The target is a type II toxin-antitoxin system MqsR family toxin from Leptospira.

Target sequence: MAPTYSLEKIKKLIRENKCGMTVSATKDAFEYFTLNQDEAIEEVLDLKKENFKKTMPSKQVVGLFQDVYKKSISGKDAYIKLQISKKGDAVIISFHDYT

Starting minibinder sequence: MISKEEFIKLAEKALGMKLDDYELVWEKPSEVRGKRYIAGKFINKKTGKEMYVRLDIDKDKTKAFIFQ

Predicted structure:
């Protein structure tokens, strides 16, 4: 299965400073991994295609999909969920433990 | 790992504010890119607002990072 969004396009948007992170994802990145927002975004920049796990529909916006990645950070697996918003920004939707 | 009381004192020094209105919910070890810290979560007892602090306590200098 392939992701909805090209990971390279996500990374390009991040480098163009067209990236946001939800309040819950920002809190979870700190709670589970003690990472601030910039550090969490750096982890997204380090994702590889092999980290992709699945696509799922957005609960908030009908017709949008979100891609889930799994990545080990400091010995603990992270659940990282990404989308491109309708206005074209990358958004980190989730950044919590993968359980 | 340092006591909750010691963490609070260091956090107050780093933030330049008293934390009388906050409760320290947890403190735990943190490692970011090979550097060690102690991280903690405070909740304001009056408002319920959350504050996250990370302290670099391996050096003579104490730094705090607040996340929102």
């Amino acid at each position: 299965m392939a992701p909805t969004y090209s990971l390279e396009k996500i990374k390009k948007l991040i480098r163009e400073n067209k990236c946001g992170m939800t309040v819950s994802a920002t809190k979870d990145a700190f709670e589970y991994f003690t990472l601030n927002q910039d550090e969490a975004i750096e982890e997204v920049l380090d994702l590889k295609k092999e980290n992709f796990k699945k696509t799922m529909p957005s609960k908030q916006v009908v017709g949008l999909f979100q891609d889930v990645y799994k990545k080990s950070i400091s010995g603990k697996d992270a659940y990282i969920k990404l989308q491109i918003s309708k206005k074209g920004d990358a958004v980190i939707i989730s950044f919590h433990d993968y359980t | 790992m340092i006591s909750k009381e010691e963490f609070i004192k260091l956090a107050e020094k780093a933030l330049g504010m008293k934390l009388d209105d906050y409760e320290l919910v947890w403190e735990k070890p943190s490692e970011v890119r090979g550097k060690r810290y102690i991280a903690g979560k405070f909740i304001n007892k009056k408002t319920g607002k959350e504050m996250y602090v990370r302290l670099d306590i391996d050096k003579d200098k104490t730094k705090a990072f607040i996340f929102q």

All structures and outcomes here come from prediction, and none was measured.

The first variant, p.Ser30Thr + p.Glu50Ala + p.Val53Ile + p.Phe67Leu, is predicted to be harmful. In the parent, binder Ser30 hydrogen-bonds to target Thr34, Glu50 forms a salt bridge with target Lys27, Val53 grazes target Phe30, and Phe67 rests on target Phe30 and Asn36. The variant cannot be placed reliably on the target, so we cannot tell which mutation matters. The starting design remains the parent.

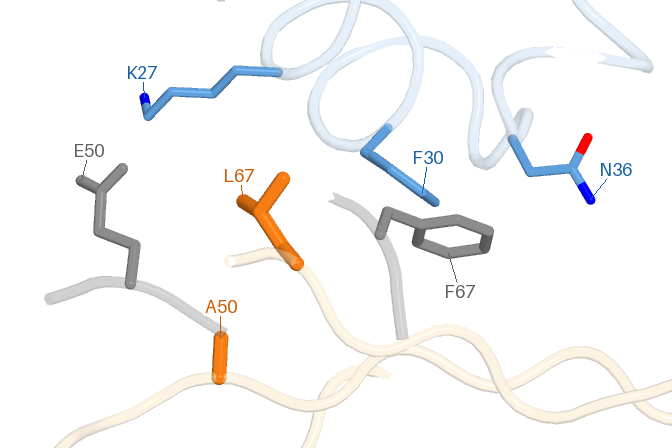
Binder p.Phe67Leu and p.Glu50Ala near target Lys27, Phe30 and Asn36, with old side chains gray, new ones orange and target residues blue. Dashes in these pictures mark polar contacts in a single prediction; the description keeps to bonds found in a majority of the models.

The variant p.Ala39His + p.Glu50Trp also comes out behind in the prediction and is dropped. Binder Ala39 lies against target Phe30 and Thr34, where a histidine ring may be hard to fit, and tryptophan cannot keep the salt bridge to target Lys27. With no dependable pose, both explanations are conjecture.

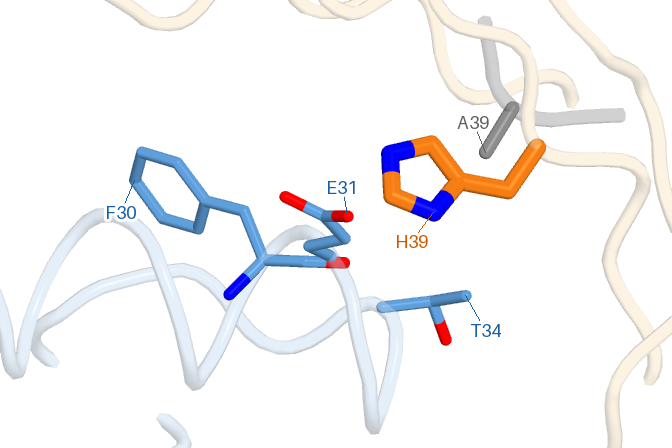
Binder p.Ala39His with target Phe30, Glu31 and Thr34.

With p.Leu15Met + p.Lys28Arg + p.Met51Leu + p.Arg54Lys, predicted affinity rises, giving a new parent. Binder Lys28 hydrogen-bonds to the backbone of target Glu31; arginine, with its branched set of donors, also reaches the Phe30 backbone and Thr34. Binder Lys54 retains arginine's bond to the target Thr34 backbone and salt bridge to Glu39, and adds packing on Phe30. These additions plausibly explain the gain, since binder positions 15 and 51 have no lasting contact with the target, though no mutation is tested alone.

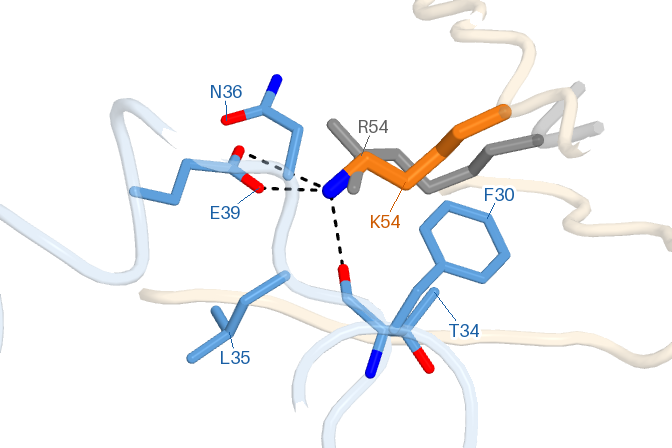
Binder p.Arg54Lys with target Phe30, Thr34, Asn36 and Glu39.

Next, p.Ser30Ala + p.Gly40Ala is computed to be favorable and is carried forward. Binder Ala30 gives up serine's hydrogen bond to target Thr34 but still packs against it, so that bond appears dispensable. Binder position 40 only brushes target Phe30 before and after, and binder Phe67 leaves that ring. The contacts do not explain the gain, although replacing a glycine may steady the strand.

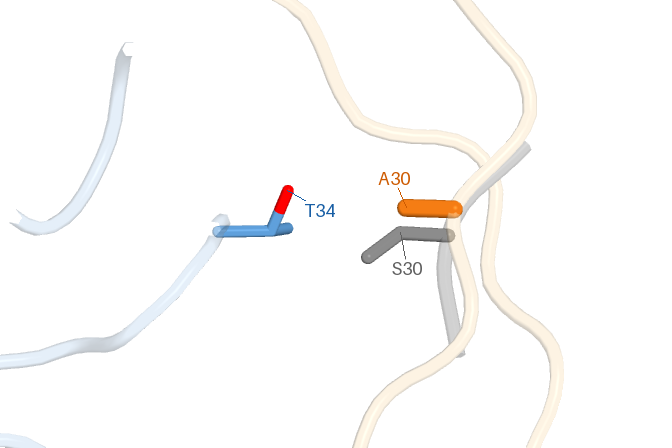
Binder p.Ser30Ala beside target Thr34.

A large predicted loss follows p.Val32Leu + p.Tyr52Trp, and the parent stands. Binder Val32 sits on target Thr34 and Leu35, while Tyr52 lies across target Phe30 and Glu31 and hydrogen-bonds to the latter. Both replacements are larger, and tryptophan lacks the tyrosine hydroxyl. A fitted surface may have been disturbed, but the variant's placement is too uncertain to show it.

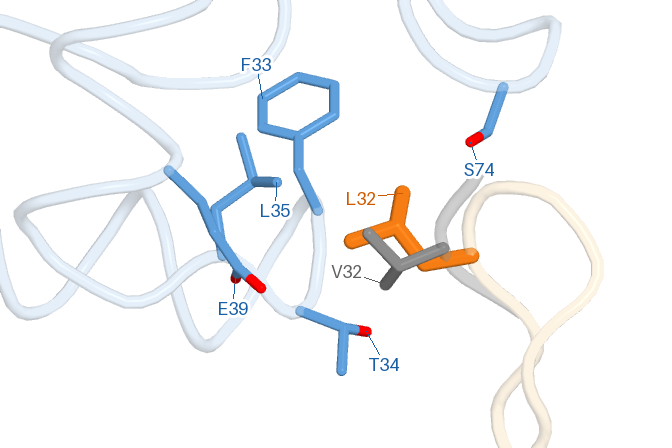
Binder p.Val32Leu with target Phe33, Thr34, Leu35 and Glu39.

The pair p.Arg28Leu + p.Lys41Arg is predicted to be very harmful and is discarded. A leucine side chain cannot make binder Arg28's hydrogen bonds to target Thr34 and the backbone of Phe30 and Glu31. Binder Lys41 forms a salt bridge with target Glu31, which arginine could in principle preserve. Position 28 is thus the likelier cause, though no reliable complex emerges.

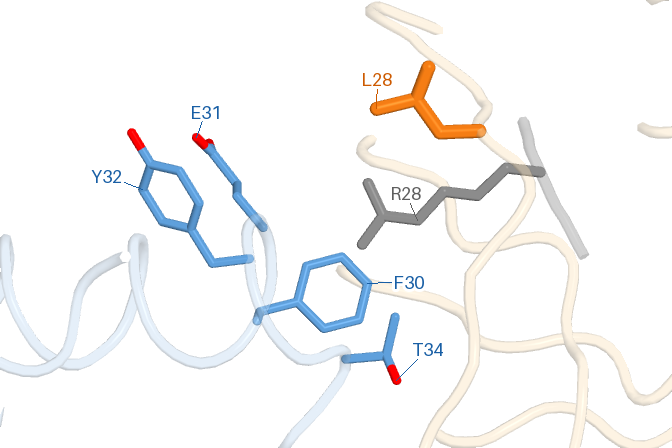
Binder p.Arg28Leu with target Phe30, Glu31 and Thr34.

The variant p.Tyr22Trp + p.Phe67Leu comes out ahead in the prediction and becomes the parent. Binder position 22 has no persistent target contact with either ring. Binder Phe67 by now rests on target Thr26 and Lys27, and leucine does the same, while binder Lys41 comes near the like charge of target Lys27. Nothing here clearly accounts for the gain. Notice that p.Phe67Leu was also in the first variant: a mutation cannot be judged by its group's result alone.

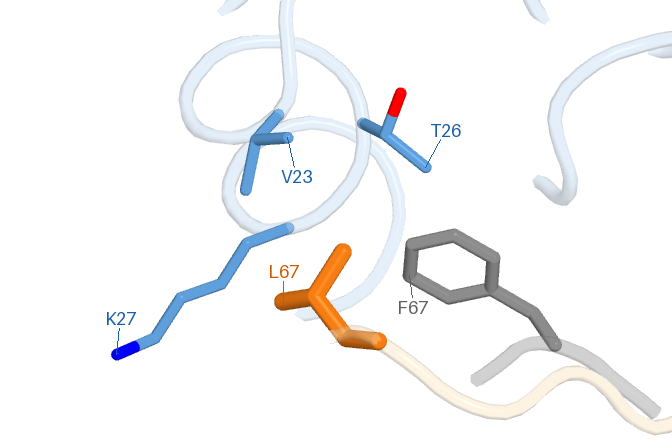
Binder p.Phe67Leu near target Val23, Thr26 and Lys27, with the old binder laid onto the new pose.

Predicted affinity falls sharply with p.Arg28Lys + p.Phe65Tyr, so neither is kept. Binder Lys28 holds only the bond to the target Glu31 backbone, losing those to Phe30 and Thr34. Binder Phe65 packs against target Thr26, Phe30 and Asn36, whereas tyrosine merely skims Asn36, perhaps because its hydroxyl does not fit there. Substitutions that look conservative can strip away much of a residue's role.

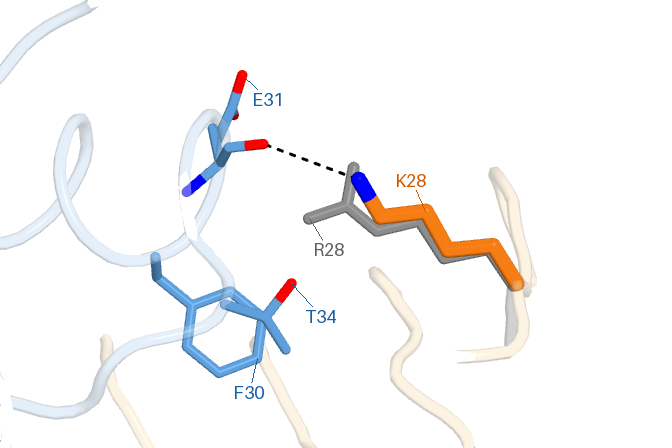
Binder p.Arg28Lys with target Phe30, Glu31 and Thr34.

The variant p.Trp26Phe + p.Lys54Arg is computed to be strongly unfavorable and is set aside. Binder Trp26 leans on target Phe30, and the smaller phenylalanine loses that contact. Binder Arg54 keeps lysine's contacts and adds packing on target Thr34, but binder Arg33 loses a salt bridge to target Asp46. The missing tryptophan is a reasonable suspect, although arginine is not cleared.

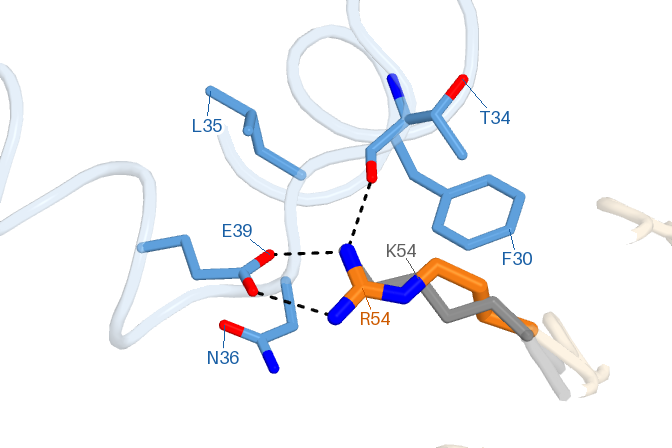
Binder p.Lys54Arg with target Phe30, Thr34 and Glu39.

For p.Ala39Leu + p.Glu50Met the predicted loss is large, and the parent is unchanged. Binder Leu39 adds target Thr34 to alanine's contact with Phe30. However, binder Ala30 no longer packs on target Thr34, and Arg28 loses its bonds to that residue and the target Phe30 backbone. As with histidine, bulk at position 39 may crowd its neighbors. Binder Met50 also gives up the salt bridge to target Lys27 and only grazes Val23.

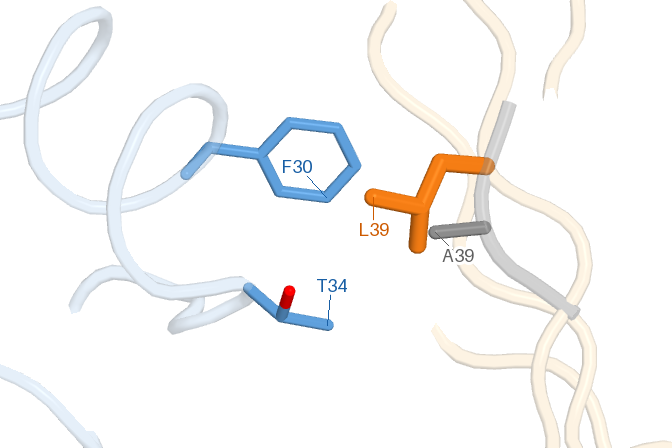
Binder p.Ala39Leu with target Phe30 and Thr34.

The variant p.Glu50Ile + p.Gln68Asn is predicted to be helpful and takes over as parent. Binder Ile50 abandons the salt bridge to target Lys27 without a replacement, position 68 has no stable contact before or after, and binder Lys54 gains packing on target Thr34. Isoleucine suits strands, which may help. The salt bridge is evidently not essential, which shifts suspicion in the earlier Glu50 variants toward their other mutations.

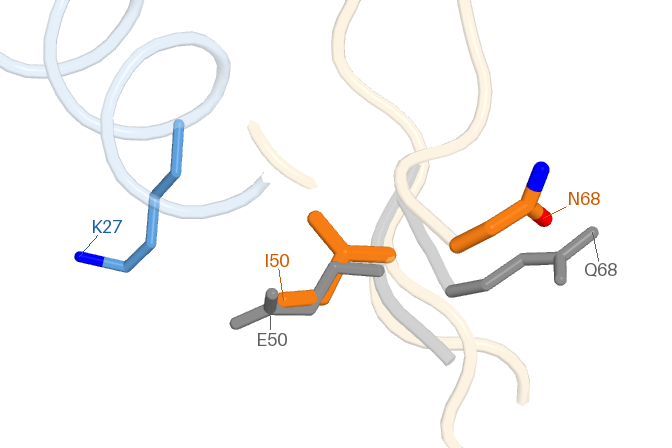
Binder p.Glu50Ile and p.Gln68Asn, with target Lys27.

With p.Lys63Tyr + p.Leu67Tyr, the design comes out far behind in the prediction and is not retained. Binder Lys63 forms a salt bridge with target Glu39, while the uncharged tyrosine just brushes Asn36. Binder Leu67 now covers target Val23, Thr26 and Lys27, and tyrosine misses Val23. Binder Phe65 also slips off target Thr26, so both charge pairing and packing may contribute.

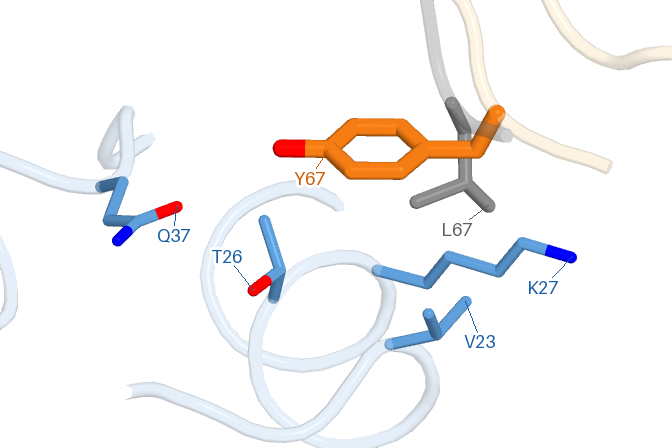
Binder p.Leu67Tyr with target Val23, Thr26 and Lys27.

The combination p.Tyr52Lys + p.Phe65Arg is predicted to be very harmful, leaving the parent in place. Binder Tyr52 and Phe65 both pack against target Phe30, and Tyr52 also hydrogen-bonds to target Glu31. Flexible, charged chains are probably poor substitutes for rings around an aromatic residue, even with acidic groups nearby. The prediction finds no convincing arrangement for this variant.

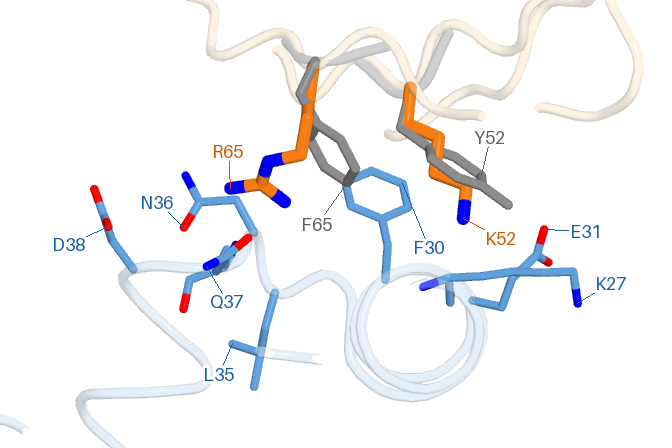
Binder p.Tyr52Lys and p.Phe65Arg near target Lys27, Phe30, Glu31 and Asn36, with the variant laid onto the earlier design's pose.

A predicted gain comes with p.Leu24Met + p.Glu27Phe, and both pass into the parent. These positions lie in the binder's first strand and have no sustained contact with the target before or after. Any effect is presumably indirect, perhaps through the strand that presents binder Trp26 and Arg28.

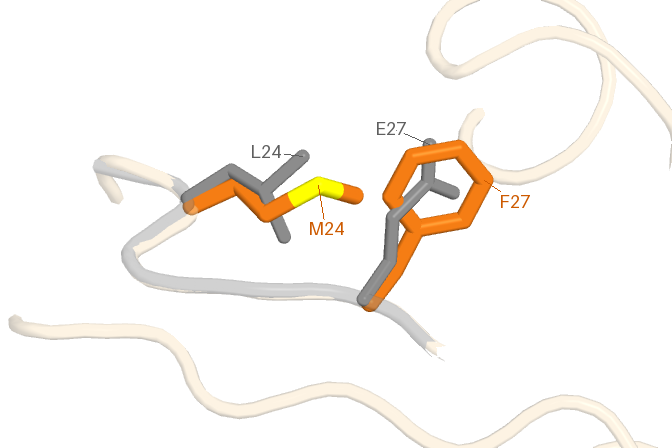
Binder p.Leu24Met and p.Glu27Phe, with no target residue close enough to be drawn.

The variant p.Glu31Ile + p.Leu67Arg is computed to be unfavorable and is dropped. Binder position 31 hydrogen-bonds to target Ser74 through its own backbone, so that bond survives the change of side chain. Binder Arg67 loses leucine's packing on target Val23, Thr26 and Lys27, and binder Phe65 loses target Thr26. A positive charge probably suits this patch of valine, threonine and lysine poorly.

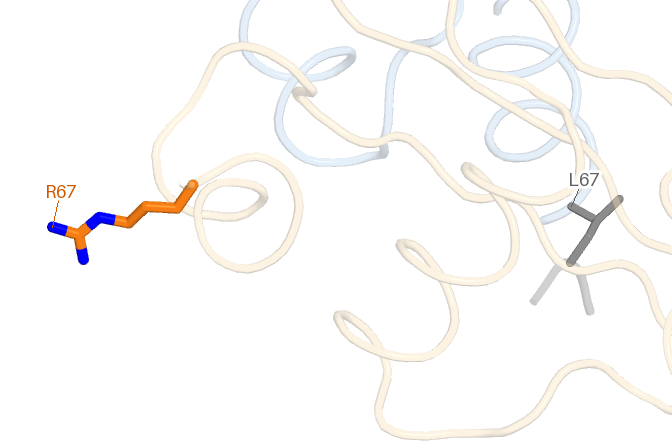
Binder p.Leu67Arg, with the old binder laid onto the new pose and no target residue close enough to be drawn.

Predicted affinity drops steeply with p.Arg28Val + p.Tyr52Met, and the parent is retained. Valine removes binder Arg28's hydrogen-bonding group, and methionine removes the ring and hydroxyl that binder Tyr52 presents to target Phe30 and Glu31. No trustworthy pose results. Hydrophobic character alone seems insufficient for this pair of positions.

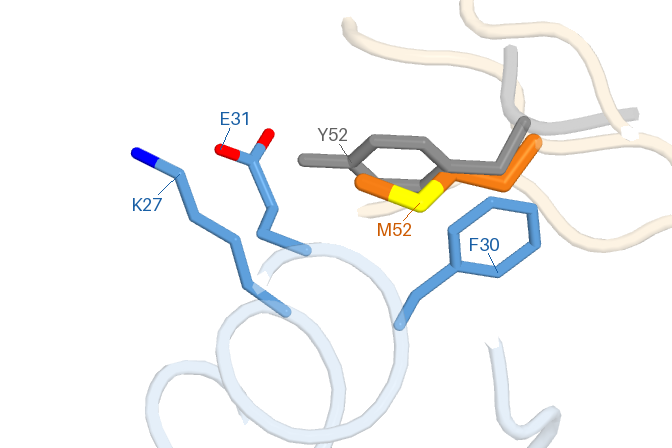
Binder p.Tyr52Met with target Lys27, Phe30 and Glu31.

The variant p.Asp20Asn + p.Ile57Tyr is predicted to be harmful and is not adopted. Both positions are in binder loops, and neither the old nor the new residues engage the target consistently. The contacts offer no explanation, though the binder's own fold may be affected.

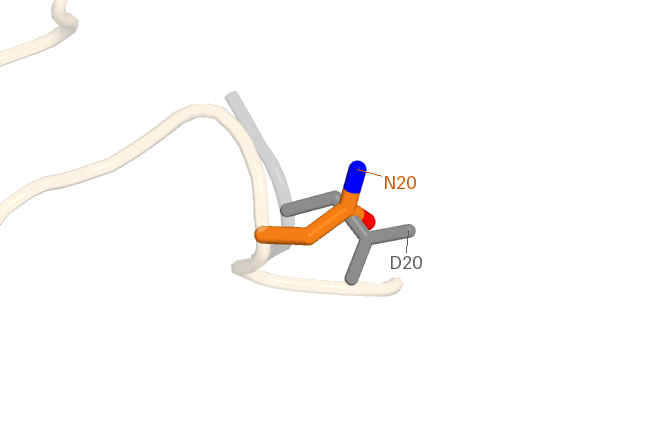
Binder p.Asp20Asn, with no target residue close enough to be drawn.

The variant p.Arg28Lys + p.Lys54Arg + p.Thr62Phe + p.Leu67Phe brings a large predicted loss and is discarded. Binder Lys28 only skims target Glu31 and Thr34, Arg54 keeps its polar contacts but stops packing on target Thr34, and Phe67 misses target Val23. Binder position 62 has no regular contact either way. Elsewhere, binder Trp26 leaves target Phe30, Val32 leaves target Thr34, and Lys63 loses its salt bridge to target Glu39. The loosening is widespread, and no single mutation can be blamed.

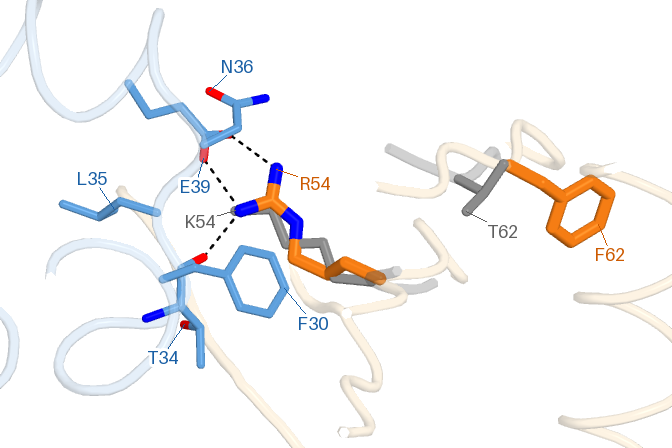
Binder p.Lys54Arg and p.Thr62Phe, with target Phe30, Thr34 and Glu39.

The best design overall is the parent formed by p.Leu24Met + p.Glu27Phe. It comes out far ahead of the start in the prediction, with a confidently modelled interface.

Final sequence: MISKEEFIKLAEKAMGMKLDDWEMVWFRPAEVRGKRYIAAKFINKKTGKILYVKLDIDKDKTKAFILN

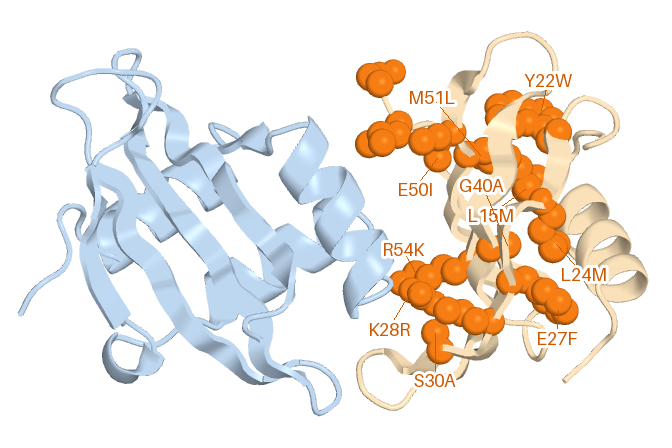
The whole final complex, with the target pale blue, the binder pale orange and side chains that differ from the start as orange spheres.

The predictions favor a binder that surrounds target Phe30 with rings at Trp26, Tyr52 and Phe65, together with a small Ala39 and the chain of Lys54. Binder Ala30 and Val32 supply compact surfaces for target Thr34, and Leu67 covers target Val23, Thr26 and Lys27.

Around this packing, they favor well-placed polar groups. Binder Arg28 bonds to target Thr34 and the backbone of Phe30 and Glu31, and Lys54 to the target Thr34 backbone. Target Glu31 is met by binder Tyr52 and Lys41, target Glu39 by binder Lys54 and Lys63, and target Glu43 and Asp46 by binder Arg33, despite the nearby target Lys71. The backbone of binder Glu31 bonds to target Ser74.

Since mutations always came in groups, the cautions are inferences. The predictions argue against replacing binder Arg28, altering the rings around target Phe30, enlarging position 39, removing the charge at 63, or putting arginine or tyrosine at 67. They do not require a side-chain hydrogen bond from binder position 30 or a salt bridge to target Lys27.